What a Nanobody Needs to Hold the Y13 Face of a DUF2283 Protein

Start with Y13, a broad, aromatic tyrosine on a strand of the target. Around the same site lie greasy residues (F4, A11, V24, V33, L47, and V9 in a loop) and several acids (D6, E8, D34, E45). So the site offers both oily surface and negative charge. Which should a binder's side chains answer, and where?

The target is a bacterial DUF2283 domain-containing protein, and the binder is a nanobody, which reaches its target mainly through three loops, CDR1, CDR2 and CDR3. Every structure and every binding outcome here was computed; none was measured. Residues are numbered in order along each chain as shown.

Target sequence: MKVFYDNEVDAAYIKFSNKKPSQVLELSDGFNVDVNEKKEIIGLEILDASKRIPLDSLFNWAIDKKQFITKRKSA

Starting binder, the first template: QVQLQESGGGLVQPGGSLRLSCAASGDLSDMLFMGWYRQSPGKQRELVATITHTGNAKHVYSVKGRFTISRENAKNAWYLQMNSLKPEDTGVYYCHATRFDSGESWGQGTQVTVSS

The two are predicted to dock like this:
Amino acid sequence: MKVFYDNEVDAAYIKFSNKKPSQVLELSDGFNVDVNEKKEIIGLEILDASKRIPLDSLFNWAIDKKQFITKRKSA
Amino acid sequence: QVQLQESGGGLVQPGGSLRLSCAASGDLSDMLFMGWYRQSPGKQRELVATITHTGNAKHVYSVKGRFTISRENAKNAWYLQMNSLKPEDTGVYYCHATRFDSGESWGQGTQVTVSS
């Protein structure tokens, strides 16, 4: 996964796959998804990104595993 | 490496129209953001319009309704149609691209002068 952000454009792109996209789907205003012919997600485009998400979220990713708790609670 | 070359600048009267073209030496499928910037005398370079990988266009407020960015993937080019030109639109216009490999490219610039 690779994340792009340009502060002049104020747009972000999250690339999930190197496969070639064939179609763009608009989810809502400012959120567009690249998909291939099998409707697999290739990438996500966020327009006006600073107004829609905390930009720190583009640089800091963590997987919350609490829904799949396989470890004892520490302490 | 991608090279960009602008064309279509010139001298025009207020209310006139110009169409700028940016020819890229590379495939537009490798580009994430494609855009136009301008620099007026005594000012910093500023964004004018962008078109993204997915085809979404954004224009700054001062040019909305007057300027239109577009792209033509088959020709490896994008354009800026400038209508209802005003003297404050005078400046050097640069095309710009950000690539998926994190590189960026700038054109050499083309002069647009709006004067009576």

Each trial changes one or two binder residues and is judged against the template, the best design so far. Try to answer each question before reading on.

Q: Does F33T + T50P, one substitution in CDR1 and one in CDR2, improve binding, or is it a liability?

A: It improves binding, by prediction, and both substitutions join the template. The starting design has no reliable modelled placement, so its old contacts can't be read. In the new model, T33 hydrogen-bonds the target's D6 and touches D6 and V9, while P50 rests against V9. Perhaps a small polar side chain suits D6 and a compact greasy one suits V9, but the pair shares the credit.

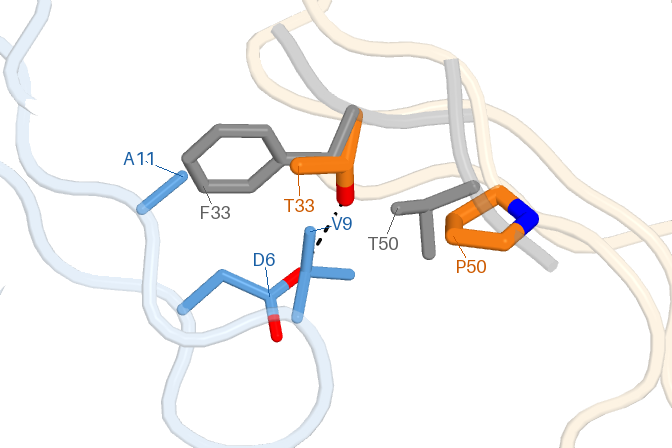
Close-up of F33T and T50P near target residues D6, V9 and A11, with old side chains gray, new ones orange and the target's residues blue. These views use one predicted model apiece and draw its polar contacts as dashes; the description keeps to bonds found in a majority of the models.

Q: Could you possibly give me your verdict on L32R + T54N, in CDR1 and CDR2: a help, a hindrance, or neither for binding the target?

A: A hindrance, and a large one, as predicted; the template stays. There, L32 lies against the target's F4 and Y13, and T54 touches V24, N32 and E45, with hydrogen bonds to E45 from both side chain and backbone. The variant gives no trustworthy placement, so its contacts are unknown. One possible reason is that R32 brings charge to where L32 met two aromatic rings, though T54N could matter as much.

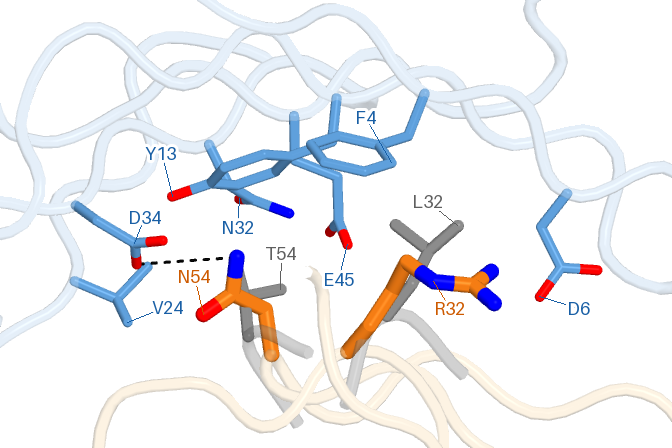
Close-up of L32R and T54N near target residues F4, D6, Y13, V24, N32, D34 and E45.

Q: Pick the right word for the T33S + P50V variant's binding: stronger or weaker?

A: Weaker, according to the prediction, so the template keeps T33 and P50. Those residues supply the hydrogen bond to D6 and the contacts with V9. Both replacements look mild, since serine keeps threonine's hydroxyl and valine is still greasy. The model finds no dependable pose for the variant, so the contacts don't explain the loss, nor which substitution causes it.

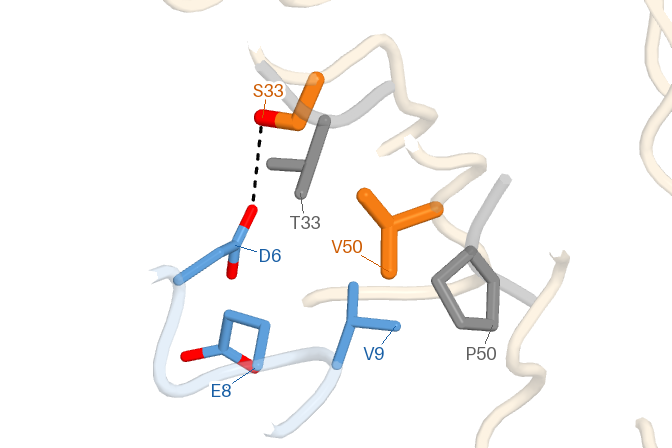
Close-up of T33S and P50V near target residues D6, E8 and V9.

Q: With respect to the target, does the T54L variant of the binder, changed in CDR2, bind more tightly than the template?

A: Yes, it is predicted to bind far more tightly, and L54 enters the template. T54's hydrogen bonds to E45 go, but L54 reaches Y13, V24, N32, V33, D34 and E45. Elsewhere N56 gains a hydrogen bond to E45, while D27 loses a salt bridge with K20, L32 its contact with Y13, and H53 a hydrogen bond to D34. The likely reason is that leucine's larger greasy side chain covers more of the oily surface, including V24 and V33.

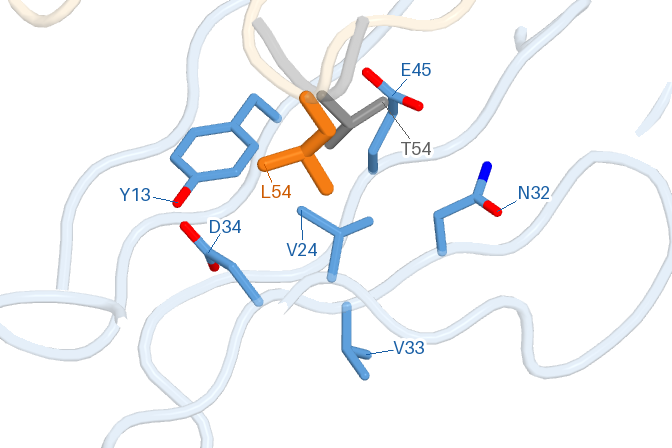
Close-up of T54L near target residues Y13, V24, N32, V33, D34 and E45.

Q: Would T52W + L54R, both in CDR2, make the binder better?

A: Probably not; it is expected to be far worse, and the template stands. T52 hydrogen-bonds E45, and L54 makes the broad contact just described. The variant has no pose worth reading. Arginine would put charge where leucine met greasy residues, a plausible cost, but the bulky W52 arrives with it and the two can't be separated here.

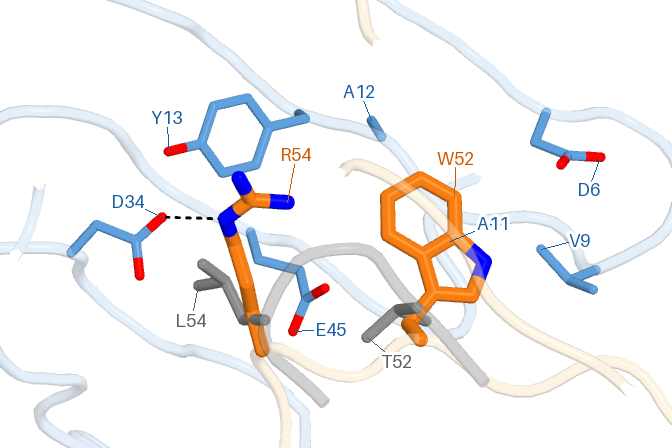
Close-up of T52W and L54R near target residues D6, V9, A11, A12, Y13, D34 and E45.

Q: Does N56F + F100I, in CDR2 and CDR3, improve binding, or is it a liability?

A: It's a liability, a large one by prediction, and isn't carried forward. N56 hydrogen-bonds E45 and touches L47; F56 loses both and meets V24, E26 and N32 instead. F100 touches F4 and Y13, whereas I100 keeps only F4. T52 gains L47, and H53 and L54 gain backbone hydrogen bonds to E45, without rescuing the design. Losing a polar partner for E45 may hurt, though the pair hides each substitution's share.

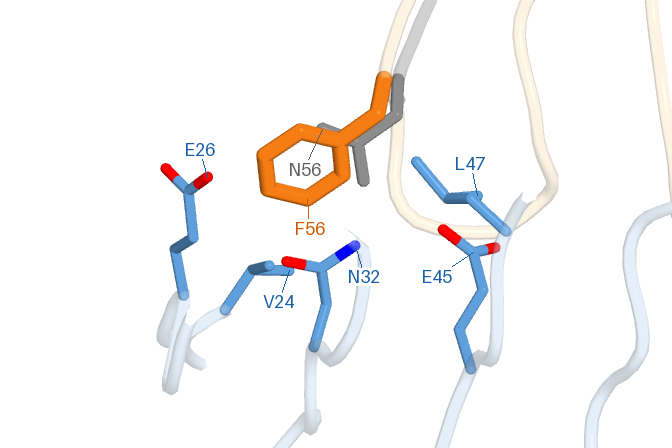
Close-up of N56F near target residues V24, E26, N32, E45 and L47.

Q: Could you possibly give me your verdict on L32F + T52L, in CDR1 and CDR2: a help, a hindrance, or neither for binding the target?

A: A hindrance, again predicted to be large, so the template is unchanged. F32 touches more than L32 did, adding Y5, D6, A12 and Y13 to F4. L52 meets E45 and L47 but gives up T52's hydrogen bond to E45. The whole binder also shifts: H53 leaves Y13, and L54 leaves V24 and N32, while Y61 gains L47. Perhaps the larger F32 forces that shift, but the pair leaves this unsettled.

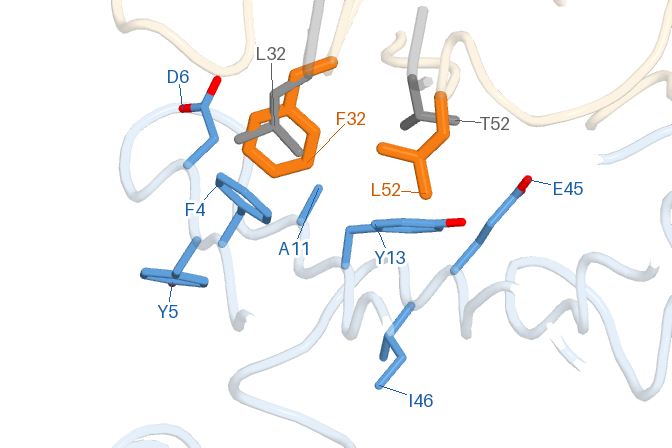
Close-up of L32F and T52L near target residues F4, Y5, D6, A11, Y13, E45 and I46.

Q: Pick the right word for the L54F + F100M variant's binding: stronger or weaker?

A: Weaker, and by a wide margin in the prediction; the template remains. L54 has its broad contact from Y13 to E45, and F100 touches F4 and Y13. Both new side chains are greasy too, so loss of oily character is not an obvious culprit. With no settled pose to inspect, the contacts leave the result unexplained.

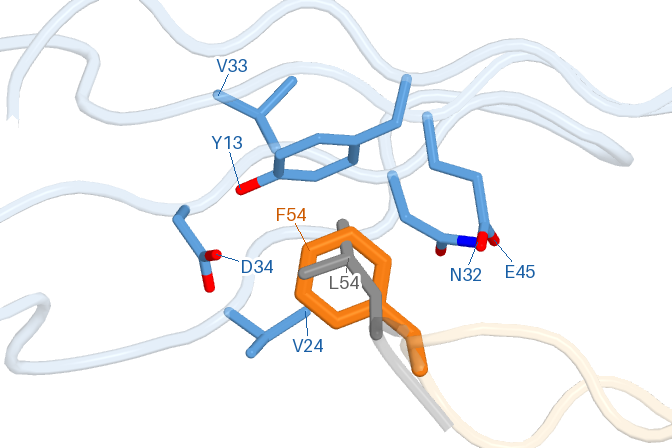
Close-up of L54F near target residues Y13, V24, N32, V33, D34 and E45.

Q: With respect to the target, does the F100L variant, changed in CDR3, bind more tightly than the template?

A: No, binding is predicted to be essentially unchanged, and the template keeps F100. L100 still touches F4 but not Y13. Meanwhile L32 gains Y5, T52 gains L47, and H53 gains a backbone hydrogen bond to E45. Leucine is greasy like phenylalanine, which may be enough against F4, with the small gains offsetting the lost contact.

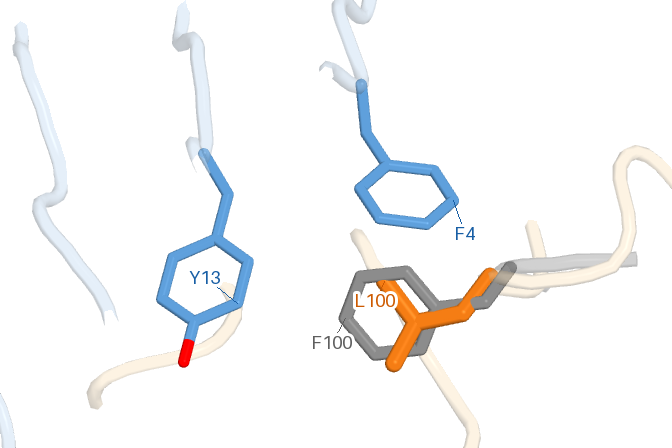
Close-up of F100L near target residues F4 and Y13.

Q: Would H53A + T98Y, in CDR2 and CDR3, make the binder better?

A: Probably not; it looks far worse in the prediction, and the template stays. A53 still touches Y13 and adds a backbone hydrogen bond to E45. Y98 trades T98's hydrogen bond to D6 for contact with F4, while F100 loses F4, T33 swaps V9 for F4, and T52 swaps E45 for L47. D30 gains a salt bridge with K15. The bulky Y98 may be displacing its neighbors, but H53A can't be cleared.

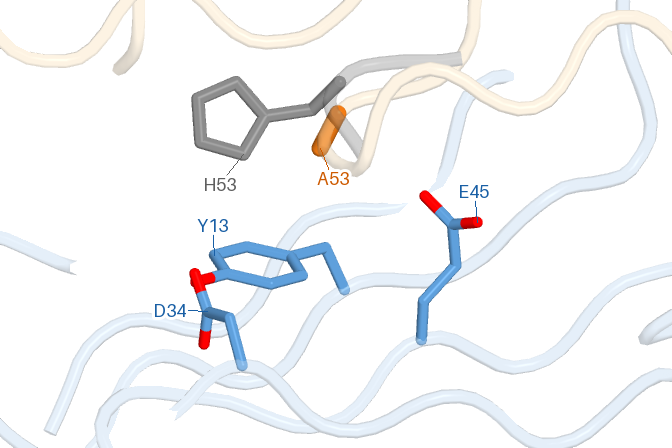
Close-up of H53A near target residues Y13, D34 and E45.

Q: Does P50K, in CDR2, improve binding, or is it a liability?

A: It's a liability, the prediction says, and P50 stays. On paper K50 looks attractive: it forms salt bridges with D6 and E8 and still touches V9. Y37 also gains a hydrogen bond to E8 and contact with it, and L54 a backbone hydrogen bond to E45. But T33 loses both its hydrogen bond to D6 and its contact with V9. Perhaps the long, charged lysine takes over D6 at T33's expense.

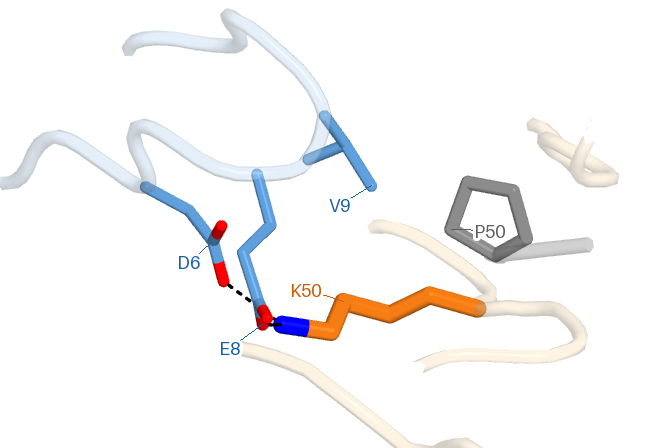
Close-up of P50K near target residues D6, E8 and V9.

Q: Could you possibly give me your verdict on N56S + T98L, in CDR2 and CDR3: a help, a hindrance, or neither for binding the target?

A: A help, by prediction, and both substitutions enter the template. S56 keeps N56's hydrogen bond to E45 and contact with L47, and adds a hydrogen bond to N32. L98 gives up T98's hydrogen bond to D6 but still touches that residue, and L32 gains Y5. A small polar serine plausibly suits N32 and E45, though the two substitutions share the credit.

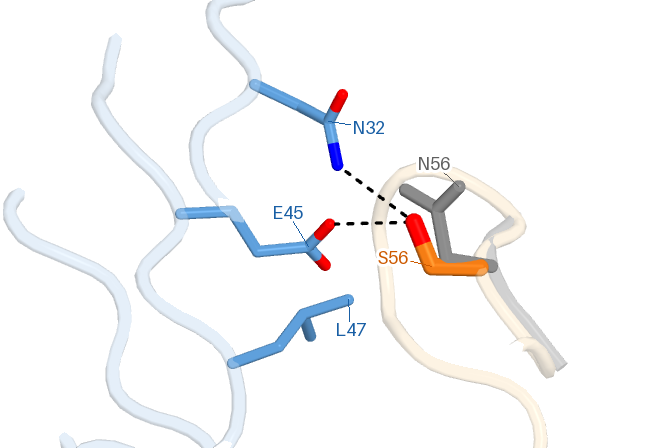
Close-up of N56S near target residues N32, E45 and L47.

Q: Pick the right word for the L32W + P50G variant's binding: stronger or weaker?

A: Weaker, as modelled, so L32 and P50 remain. W32 keeps F4, loses Y5, and gains A11, A12 and Y13. G50, with no side chain beyond hydrogen, hardly reaches V9. T33 also leaves V9 and L54 leaves V33, despite new contacts with E8 from Y37, L47 and K58. Thinner cover of V9 may be the cost, but W32 could contribute too.

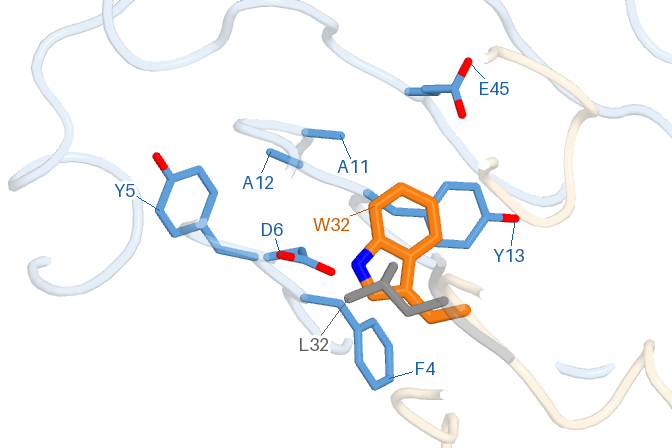
Close-up of L32W near target residues F4, Y5, D6, A11, A12, Y13 and E45.

Q: With respect to the target, does the H53N variant, changed in CDR2, bind more tightly than the template?

A: No; binding is predicted to be far weaker, and H53 stays. H53 touches Y13, whereas N53 holds no lasting contact with the target, and L54 loses V33. Asparagine lacks histidine's aromatic ring, which may be what Y13 misses.

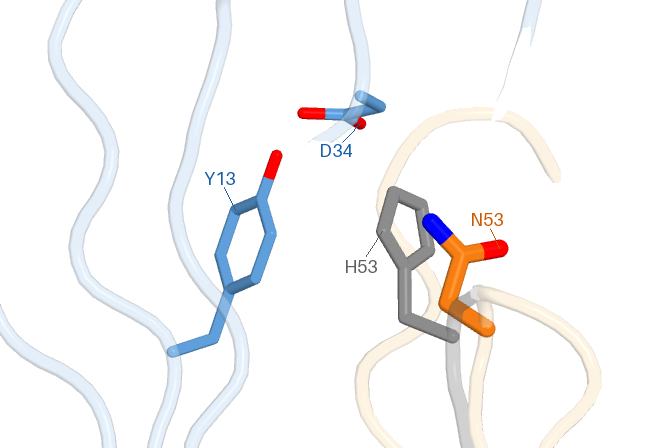
Close-up of H53N near target residues Y13 and D34.

Q: Would P50T + H53N, both in CDR2, make the binder better?

A: Probably not; it is predicted to be far worse, and the template holds. T50 still touches V9, but T33 no longer does. N53 again finds no stable partner, although L32 gains Y13. H53N alone already brought a large predicted loss, so it may account for this one, leaving P50T hard to judge.

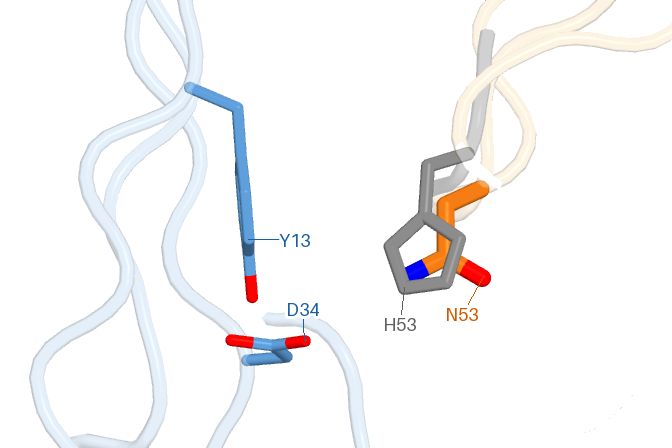
Close-up of H53N, from the variant that also carries P50T, near target residues Y13 and D34.

Q: Does L54R, in CDR2, improve binding, or is it a liability?

A: It's a liability, and a large one by prediction; L54 stays. R54 does gain a salt bridge with D34 and keeps V24, N32 and E45, but loses Y13 and V33. H53 also leaves Y13, and S56 loses its hydrogen bonds to N32 and E45, while D101 gains a salt bridge with K2. The charge pairing probably doesn't repay the lost greasy contact.

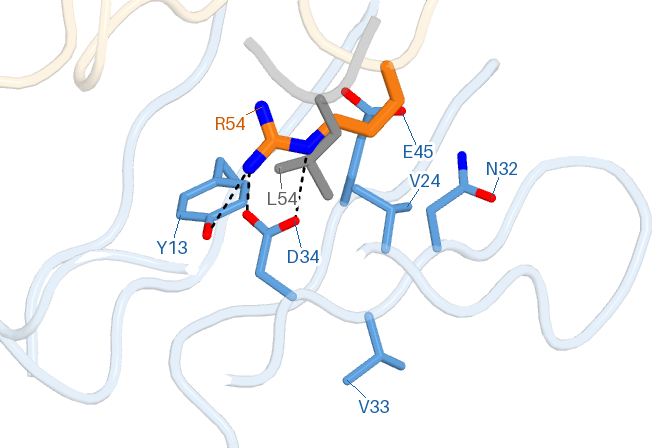
Close-up of L54R near target residues Y13, V24, N32, V33, D34 and E45.

Q: Could you possibly give me your verdict on L32W + F100L, in CDR1 and CDR3: a help, a hindrance, or neither for binding the target?

A: A hindrance, predicted to be large, so the template is kept. W32 touches F4, Y5, D6, A11, A12 and Y13 and hydrogen-bonds E45; L100 keeps F4 and Y13. G55 gains a backbone hydrogen bond to E45, and D101 salt bridges with K2 and K15. Yet T33 leaves V9, H53 leaves Y13 and L54 leaves V33. The bulky tryptophan may gain its contacts at its neighbors' expense.

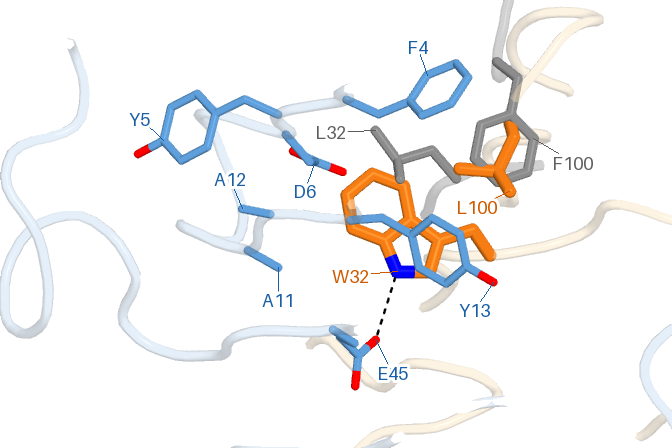
Close-up of L32W and F100L near target residues F4, Y5, D6, A11, A12, Y13 and E45.

Q: Pick the right word for the P50I + S56R variant's binding: stronger or weaker?

A: Weaker, by a large predicted margin, and neither substitution is kept. I50 still touches V9, but T33 doesn't. R56 keeps N32 and L47 but loses S56's hydrogen bond to E45; L54 gains a backbone one there. Arginine's size may suit this spot poorly, though P50I shares the blame.

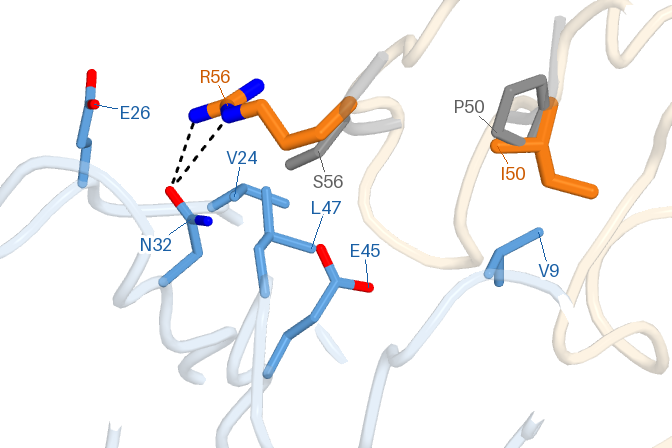
Close-up of P50I and S56R near target residues V9, V24, E26, N32, E45 and L47.

The overall best is therefore the template formed by N56S + T98L, which also carries F33T, T50P and T54L. It is predicted to bind far better than the starting design, with a confidently modelled interface.

Final binder: QVQLQESGGGLVQPGGSLRLSCAASGDLSDMLTMGWYRQSPGKQRELVAPITHLGSAKHVYSVKGRFTISRENAKNAWYLQMNSLKPEDTGVYYCHALRFDSGESWGQGTQVTVSS

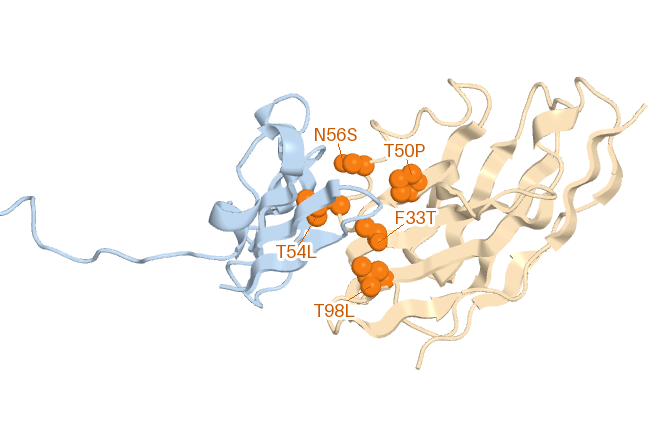
The whole final complex, with the target pale blue, the binder pale orange, and the side chains that differ from the start as orange spheres.

What does this target want from a binder? The predictions favor a greasy center at position 54, where leucine spans Y13, V24 and V33. Arginine there fails even when it pairs with D34, and phenylalanine fared badly in company with F100M. Beside it, position 53 favors histidine against Y13; asparagine alone is a large predicted loss. At position 50, proline against V9 is favored over lysine, despite lysine's salt bridges; the other replacements were tried only in pairs. T33 belongs with it, serving D6 and V9. Around E45, small polar side chains, T52 and S56, supply hydrogen bonds, and the bulky replacements tried there all sat in losing pairs. Against F4, position 32 appears to favor leucine over larger or charged side chains, again judged only in pairs, while position 100 accepts phenylalanine or leucine about equally. L98 against D6 came in with S56, so its own worth is unproven. Above all, the predictions warn against chasing the site's acids with positive charge, or adding bulk for its own sake, when that costs the contacts neighboring residues already make.